# Substitution analysis of a minibinder against a Paenibacillaceae acetyltransferase

The target is an acetyltransferase from Paenibacillaceae.

Target sequence: MQIRIEQLSDDRRFIPEILGLWNENCIETAECELSDEDKAAIQNQLKQYSQSEFGMVCVAFDETSKLVGYGLASMKKDLVIQECYGQIDELYVLPEYRRQKTARAIVEKLSRWLQYKNASPIYVFVDLDNKLAQDFWESSGLSKEFYIMSNN

Starting binder sequence: SEEEYNLEFIFFQMWQKGNALGQSVYSLAERIEEEVREKGSTLETLLEVLEDALDESSDEKEKEVLTAGIEMVKSA

Predicted structure:
């Protein structure tokens, strides 16, 4: 199985298909579908990231040109030290494509883009109860740094 | 230019922060950008627009985005 990874340009091709995958992600992880409000916000995020030099949208296709995964990354600025850093905001791959290094290929492309932008270090947010994601990111060279505390 | 790069970066950061805080404020950065572009695309103009918007705001999430924008301008 050959997987092809592409960065979306400032056009909006595939936004409806990515939204479909995002809905699958929501069903899988939160057992609900995206609301109309959620869909509008996600469409706007995809537009903004694909059109900005400070964001990136990356997509994965299988050999039949079926969209099977996506990832988003962005540049951020630390106001205390006034340096840019990177964040991988989203990563999703359809379950049947997870044993084919698709997720690692997306992460590699996003990471190379962030390196090109001199946006280092790279951060991700991972749920405390998501052991599989924690293991994936650690195997990708990231380490746990802190917990976010909230009143939820 | 460097000033234009800084403006675009600040608008993007404000947009990201609004989006993370909730959909009710995600259009704020776009509204600020439109006003700045109309009045003159400079960091000084952006600061004035942000400070005026903060003074008029009664929404705590909106104030958080505006405050972040002001801090970014002052550190640019």
């Amino acid at each position: 199985m050959q997987i092809r990874i592409e960065q979306l340009s400032d056009d909006r091709r595939f936004i409806p298909e990515i939204l479909g995958l995002w809905n699958e992600n929501c069903i899988e992880t939160a057992e609900c579908e995206l609301s109309d409000e959620d869909k509008a916000a996600i469409q706007n995020q995809l537009k903004q990231y694909s059109q900005s030099e400070f964001g990136m949208v990356c997509v994965a296709f299988d050999e039949t040109s079926k969209l099977v995964g996506y990832g988003l990354a962005s540049m951020k600025k630390d106001l205390v030290i006034q340096e840019c850093y990177g964040q991988i905001d989203e990563l999703y791959v359809l379950p049947e494509y997870r044993r084919q290094k698709t997720a690692r290929a997306i992460v590699e492309k996003l990471s190379r883009w962030l390196q090109y932008k001199n946006a280092s270090p790279i951060y991700v947010f991972v749920d405390l109860d998501n052991k599989l994601a924690q293991d994936f990111w650690e195997s990708s060279g990231l380490s746990k740094e802190f917990y976010i505390m909230s009143n939820n | 230019s460097e000033e234009e790069y800084n403006l675009e970066f600040i608008f993007f950061q404000m947009w990201q922060k609004g989006n993370a805080l909730g959909q009710s404020v995600y259009s704020l950065a776009e509204r600020i950008e439109e006003e700045v572009r109309e009045k003159g695309s400079t960091l000084e103009t952006l600061l004035e627009v942000l400070e005026d918007a903060l003074d008029e705001s009664s929404d705590e999430k909106e104030k958080e985005v505006l405050t972040a924008g002001i801090e970014m301008v002052k550190s640019a």

All structures and binding effects described here are computed and would need to be confirmed by experiment.

## 1. A68L/S75A

In binder helix 4, A68 grazes target L79 and S75 rests against target Q82. With A68L/S75A applied, predicted binding is enhanced, and this variant becomes the parent sequence. L68 still only grazes L79, while A75 lightly touches target K77 and Q82, so the contacts do not explain the gain.

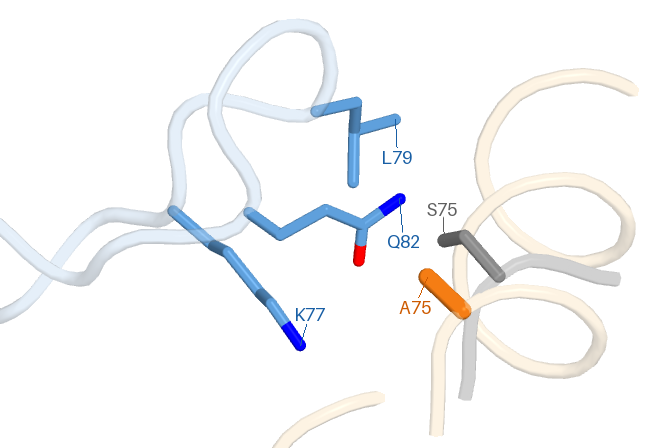
S75A near target K77, L79 and Q82, with the old side chain gray, the new one orange and target residues blue. These views use one predicted model apiece and draw its polar contacts as dashes; some don't hold up in repeat predictions, and the text doesn't count them.

## 2. W15Q/N19E/E71V

Binder W15, in helix 1, covers target N44, Q45, Q48 and Y49; binder N19 brushes target A41 and Q45, and binder E71 meets target L79. For this variant, predicted affinity falls relative to the parent sequence. Q15 keeps only Q48, E19 makes marginal contacts and V71 stays on L79. Reduced coverage of the target helix may contribute.

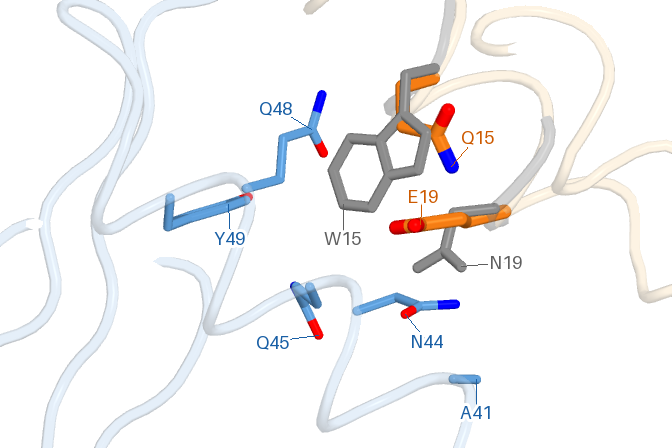
W15Q/N19E beside target A41, N44, Q45, Q48 and Y49.

## 3. E8F/W15L

Binder E8 lies against target F54, and binder W15 against target N44, Q45, Q48 and Y49. Relative to the parent sequence, E8F/W15L is predicted to bind far worse. The binder cannot be placed reliably, so there are no new contacts to interpret.

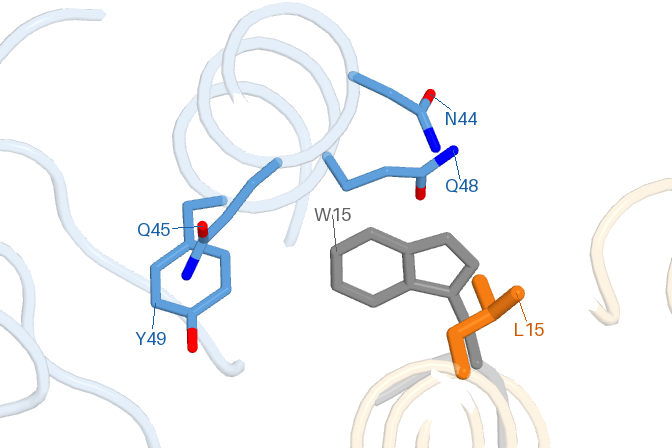
W15L, overlaid on the parent pose, with target N44, Q45, Q48 and Y49.

## 4. Q16D/Q23N/E38A

Binder Q16 hydrogen-bonds to target Y49, S74 and K76. In binder helix 2, Q23 contacts target E37, while E38 has no steady partner. With these substitutions applied, modelled binding is enhanced, and all three are carried forward.

D16 keeps the Y49 bond and forms a salt bridge with K76, N23 only skims E37, and binder N19 gains a bond to the target A41 backbone. Charge pairing may help, although its effect is not isolated.

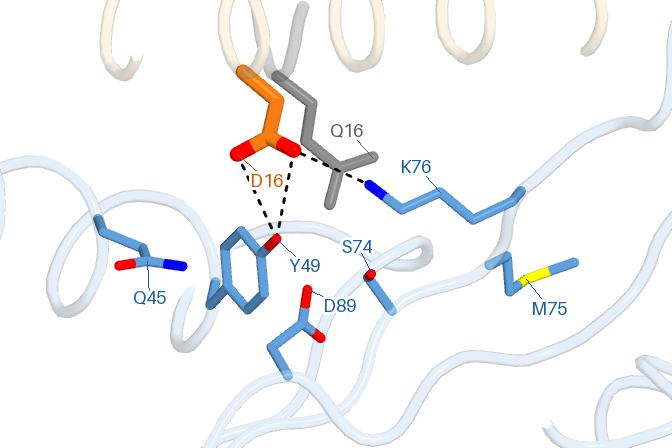
Q16D among target Y49, S74, K76 and D89.

## 5. D16R/A76S

Binder D16 engages target Y49 and K76, and the binder's terminal A76 grazes target K77. For the D16R/A76S variant, computed affinity falls steeply. R16 retains Y49 and forms a salt bridge with target D89, but brings its positive charge close to K76; S76 has no stable contact. Repulsion from the lysine plausibly outweighs the new pairing.

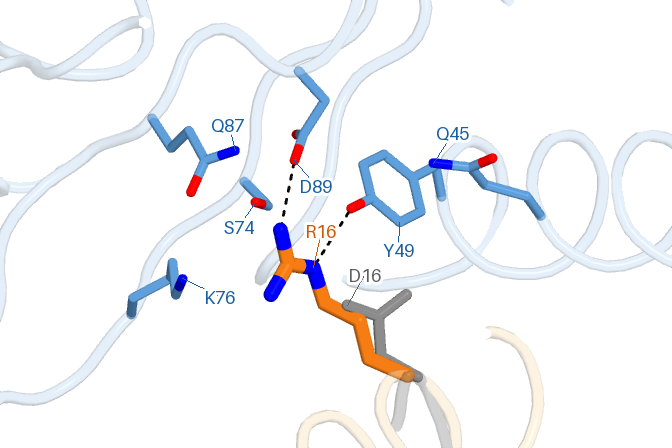
D16R with target Y49, K76, Q87 and D89.

## 6. E8M/F12M/W15T

Binder E8 touches target F54, near the like-charged target E53. Binder F12 nestles among target Q48, Y49, S52, F54 and S74, and binder W15 covers target N44, Q45 and Q48. Relative to the parent sequence, this variant is expected to bind far worse. No dependable complex emerges. Losing the well-surrounded F12 ring is one possible cause.

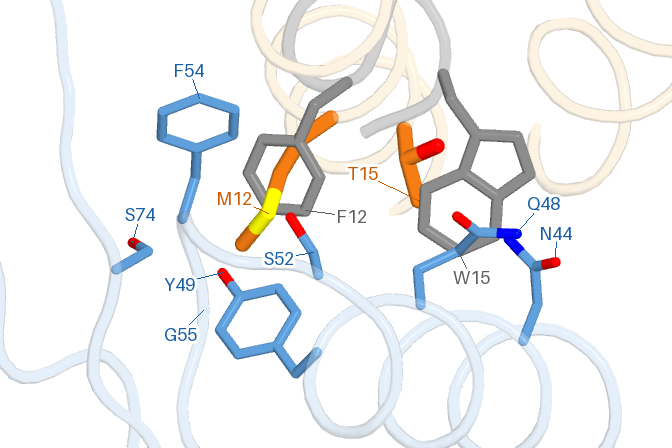
F12M/W15T near target N44, Q48, Y49, S52, F54 and S74.

## 7. Y5V/F9V/A75Q

Binder Y5 contacts target E53 and F54, binder F9 sits among target F54, M75, K76, K77 and C84, and binder A75 meets target Q82. With Y5V/F9V/A75Q applied, predicted binding is greatly reduced. The binder's placement is uncertain. Valine is short and a poor helix former, so it may be unable to replace the aromatic rings around F54.

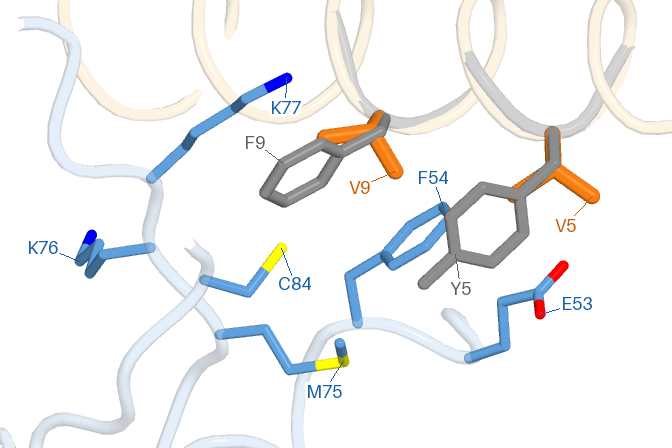
Y5V/F9V, superimposed on the parent pose, with target E53, F54, M75, K77 and C84.

## 8. F9L/Q13M/E71V

Binder F9 spans target F54, M75 to K77 and C84; binder Q13 bonds to the M75 backbone, and binder E71 brushes target L79. For this variant, modelled affinity falls. L9 retains only F54, M13 leans on K76, V71 contacts L79, and binder D16 loses target Y49. Methionine cannot reproduce the amide's hydrogen bond, so lost polar contacts may matter alongside the thinner packing.

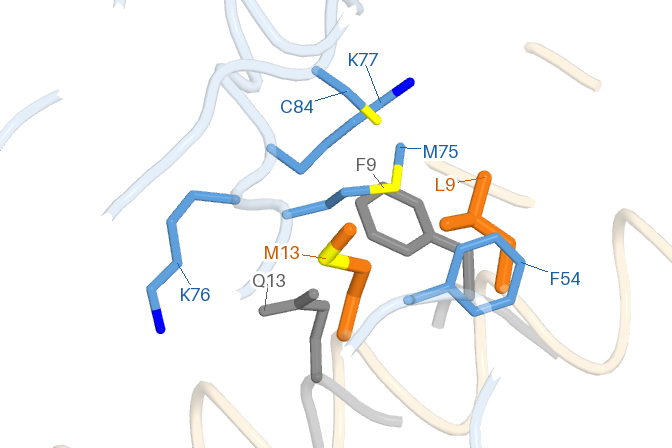
F9L/Q13M against target F54, M75, K76, K77 and C84.

## 9. F9W/D16E

Binder F9 reaches target F54, M75 to K77 and C84, while binder D16 pairs with target Y49 and K76. Relative to the parent sequence, F9W/D16E is predicted to bind far worse. E16 keeps both partners and W9 loses only C84, but binder N19 and M72 leave target A41 and L79, respectively. The larger side chains may shift the whole binder.

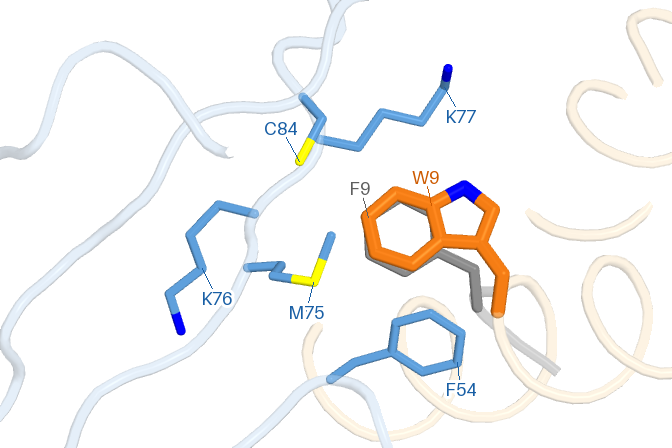
F9W beside target F54, M75, K76, K77 and C84.

## 10. K17F/N23Q

Binder K17 has no persistent target contact, and binder N23 skims target E37. With K17F/N23Q applied, computed binding is roughly maintained, and the parent sequence is retained. F17 finds no partner, whereas Q23 settles against E37. That added contact appears to be worth little here.

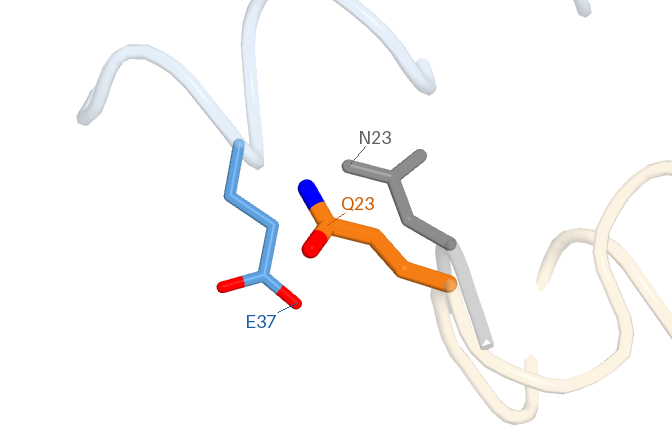
N23Q next to target E37.

## 11. W15K/D16Q

Binder W15 covers target N44, Q45 and Q48, and binder D16 has a hydrogen bond to target Y49 and a salt bridge to target K76. For the W15K/D16Q variant, predicted affinity rises, making it the new parent sequence.

K15 contacts only Q48, and the restored Q16 bonds to target Y49, S74 and K76. Binder F12 adds contact with target G55 and a backbone bond to Q48, while binder Q13 switches from the backbone of target M75 to that of K77. This polar network may more than repay the lost indole and salt bridge, though neither substitution is tested alone.

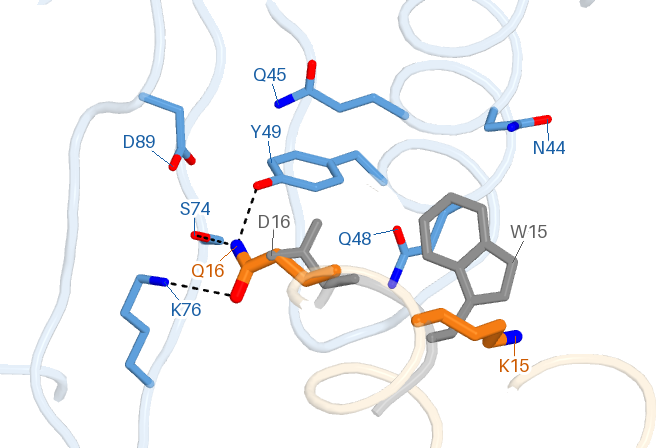
W15K/D16Q with target N44, Q45, Q48, Y49, S74 and K76.

## 12. F9D/F12I

Binder F9 lies among target F54, M75 to K77 and C84, and binder F12 among target Q48, Y49, S52, F54, G55 and S74. Relative to the parent sequence, F9D/F12I is expected to bind far worse. No trustworthy arrangement results. Burying a carboxylate is probably costly, and branched isoleucine may fit poorly where a flat ring sat.

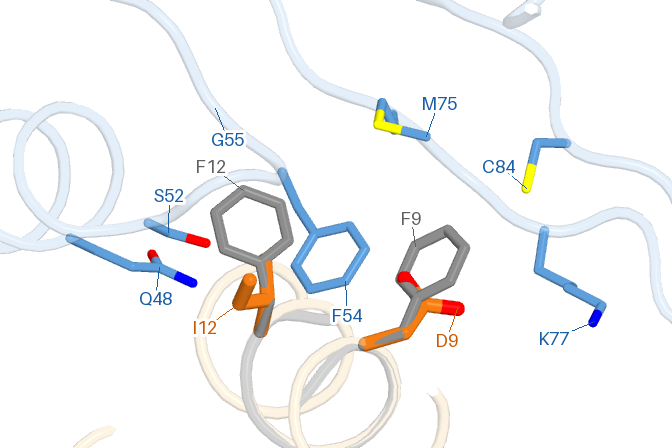
F9D/F12I, overlaid on the parent pose, with target Q48, F54, G55, M75 and C84.

## 13. F9N/A75S

Binder F9 bridges target F54 and the strand residues M75 to K77 and C84, while binder A75 grazes target Q82. With F9N/A75S applied, modelled binding is sharply reduced. N9 holds only F54, and binder Q13 loses its K77 bond, although the S75 backbone bonds to Q82. A small polar amide seems ill suited to this packing site.

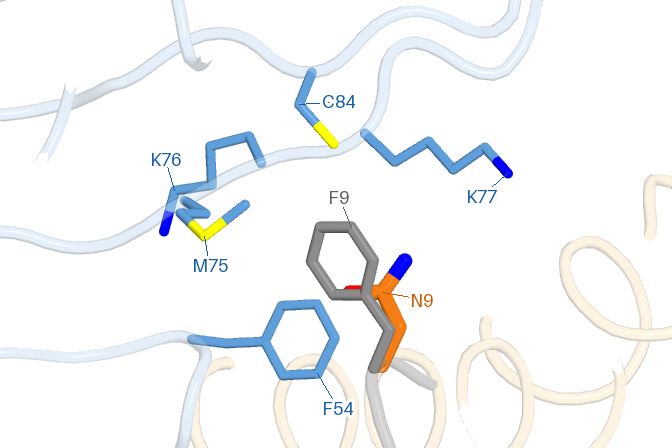
F9N among target F54, M75, K76, K77 and C84.

## 14. F12A/A75Y

Binder F12 fills the space between target Q48, Y49, S52, F54, G55 and S74, and binder A75 lightly touches target Q82. For this variant, computed affinity falls steeply. The complex cannot be modelled with confidence. Alanine would probably leave a cavity, though the tyrosine may also contribute.

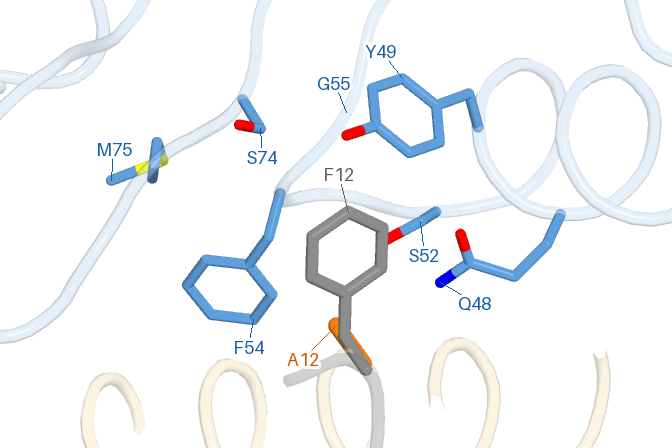
F12A with target Q48, Y49, S52, F54, G55 and S74.

## 15. F9L/A75S

Binder F9 again starts against target F54, M75 to K77 and C84, with binder A75 just reaching target Q82. Relative to the parent sequence, F9L/A75S is predicted to bind about the same and is not adopted. L9 contacts F54 and K77, and S75 hydrogen-bonds to Q82.

This variant differs from variant 13 only at position 9, where leucine fares much better than asparagine, presumably because it is hydrophobic. The result also suggests that F9L alone need not explain the decline in variant 8.

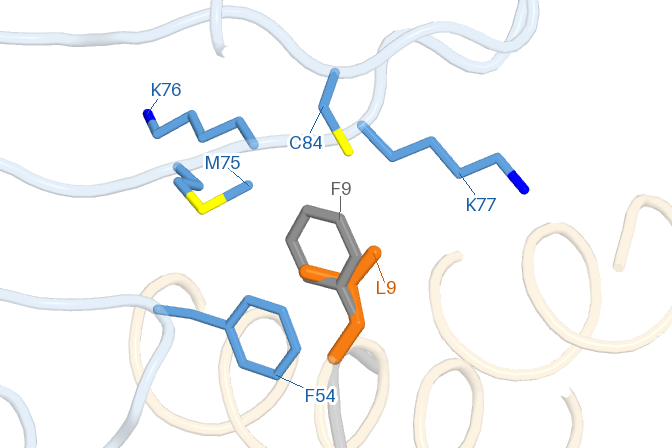
F9L near target F54, M75, K76, K77 and C84.

## 16. F9M/E71D

Binder F9 occupies its site between target F54, M75 to K77 and C84, and binder E71 brushes target L79. With F9M/E71D applied, predicted binding is approximately maintained, leaving the parent sequence unchanged. M9 contacts F54 and K77, as leucine does, and D71 remains marginal. A flexible hydrophobic chain apparently can stand in for the ring.

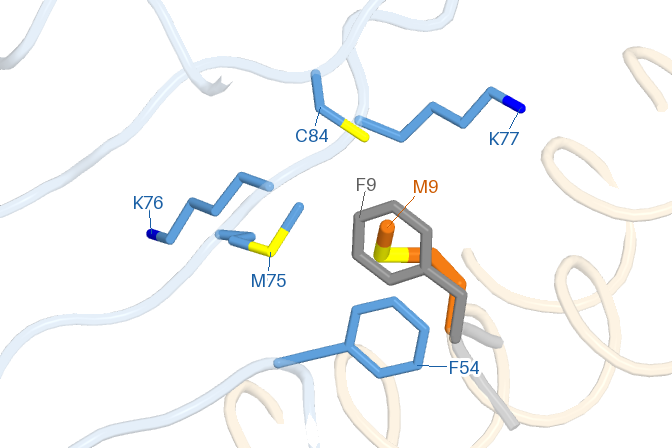
F9M beside target F54, M75, K76, K77 and C84.

## 17. Q16R/N19F/A75Y

Binder Q16 bonds to target Y49, S74 and K76, binder N19 bonds to target N44 and the A41 backbone, and binder A75 skims target Q82. For this variant, modelled affinity falls.

R16 bonds to target Y49, S74 and Q87 and pairs with target D89, but again sits near K76. F19 trades hydrogen bonds for packing along the target helix, and Y75 engages target L79 and Q82. Charge repulsion and the lost N19 bonds may outweigh these additions.

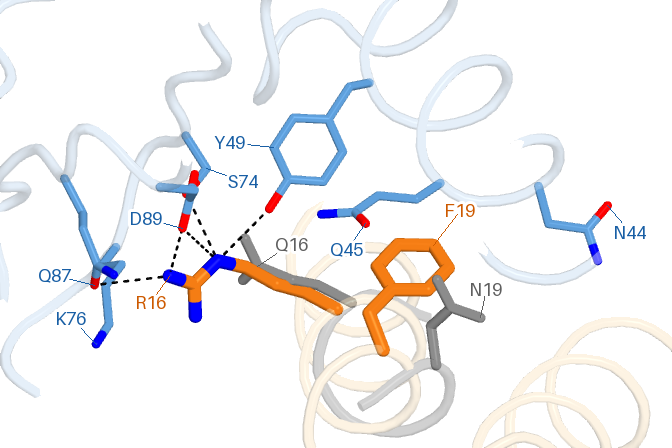
Q16R/N19F with target N44, Y49, S74, K76, Q87 and D89.

## 18. N19E/A75G

Binder N19 hydrogen-bonds to target A41 and N44, while binder A75 grazes target Q82. Relative to the parent sequence, N19E/A75G is expected to bind worse. E19 rests on target Q45 without either bond, G75 remains marginal, and binder M72 loses target L79. Glutamate's inability to donate a hydrogen bond to a backbone carbonyl may matter, and glycine may loosen helix 4.

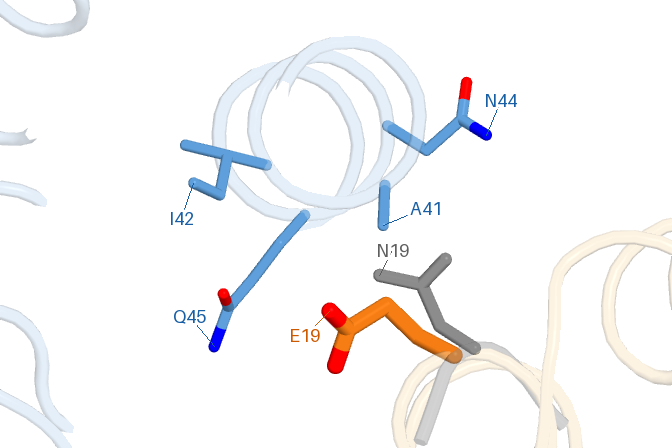
N19E near target A41, I42, N44 and Q45.

## 19. F12Y/Q16L

Binder F12 contacts target Q48, Y49, S52, F54, G55 and S74, and binder Q16 bonds to target Y49, S74 and K76. With F12Y/Q16L applied, computed binding is greatly reduced. Y12 bonds to the F54 backbone but keeps only Y49 and F54 as packing partners, and L16 makes glancing contacts. The hydroxyl may displace the ring, while leucine cannot sustain the polar network.

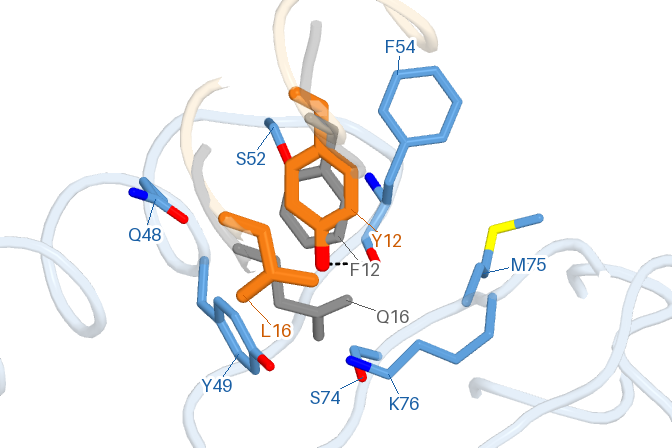
F12Y/Q16L among target Q48, Y49, F54, S74 and K76.

## The preferred sequence and what the target favors

Variant 11 is the best overall. It carries W15K/Q23N/E38A/A68L/S75A, has a confidently modelled interface and is predicted to bind far better than the starting binder.

Final binder sequence: SEEEYNLEFIFFQMKQKGNALGNSVYSLAERIEEEVRAKGSTLETLLEVLEDALDESSDEKEKEVLTLGIEMVKAA

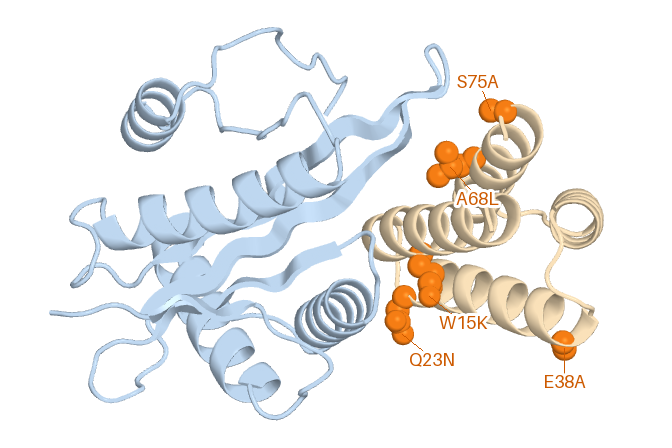
The final complex, with the target pale blue, the binder pale orange and side chains that differ from the start as orange spheres.

The predictions favor an interface carried by binder helix 1, with F9 and F12 at its center and Y5 and E8 also contacting target F54. Position 12 appears to need phenylalanine: every replacement fares far worse, although always alongside other substitutions. Position 9 accepts phenylalanine, leucine or methionine, whereas variants with valine, tryptophan, asparagine or aspartate do poorly.

Around this core, the models favor hydrogen-bonding side chains: binder Q13 toward the target strand backbone, glutamine or aspartate at binder position 16 toward target Y49 and K76, and binder N19 toward target A41 and N44. They disfavor variants with arginine, glutamate or leucine at 16, or with glutamate or phenylalanine at 19. Binder position 15 need not be aromatic, since lysine serves alongside Q16. At the edges, binder N23 and Y26 meet target N44 and binder M72 meets target L79, but added peripheral contacts are not predicted to compensate for disrupting the core or its hydrogen bonds.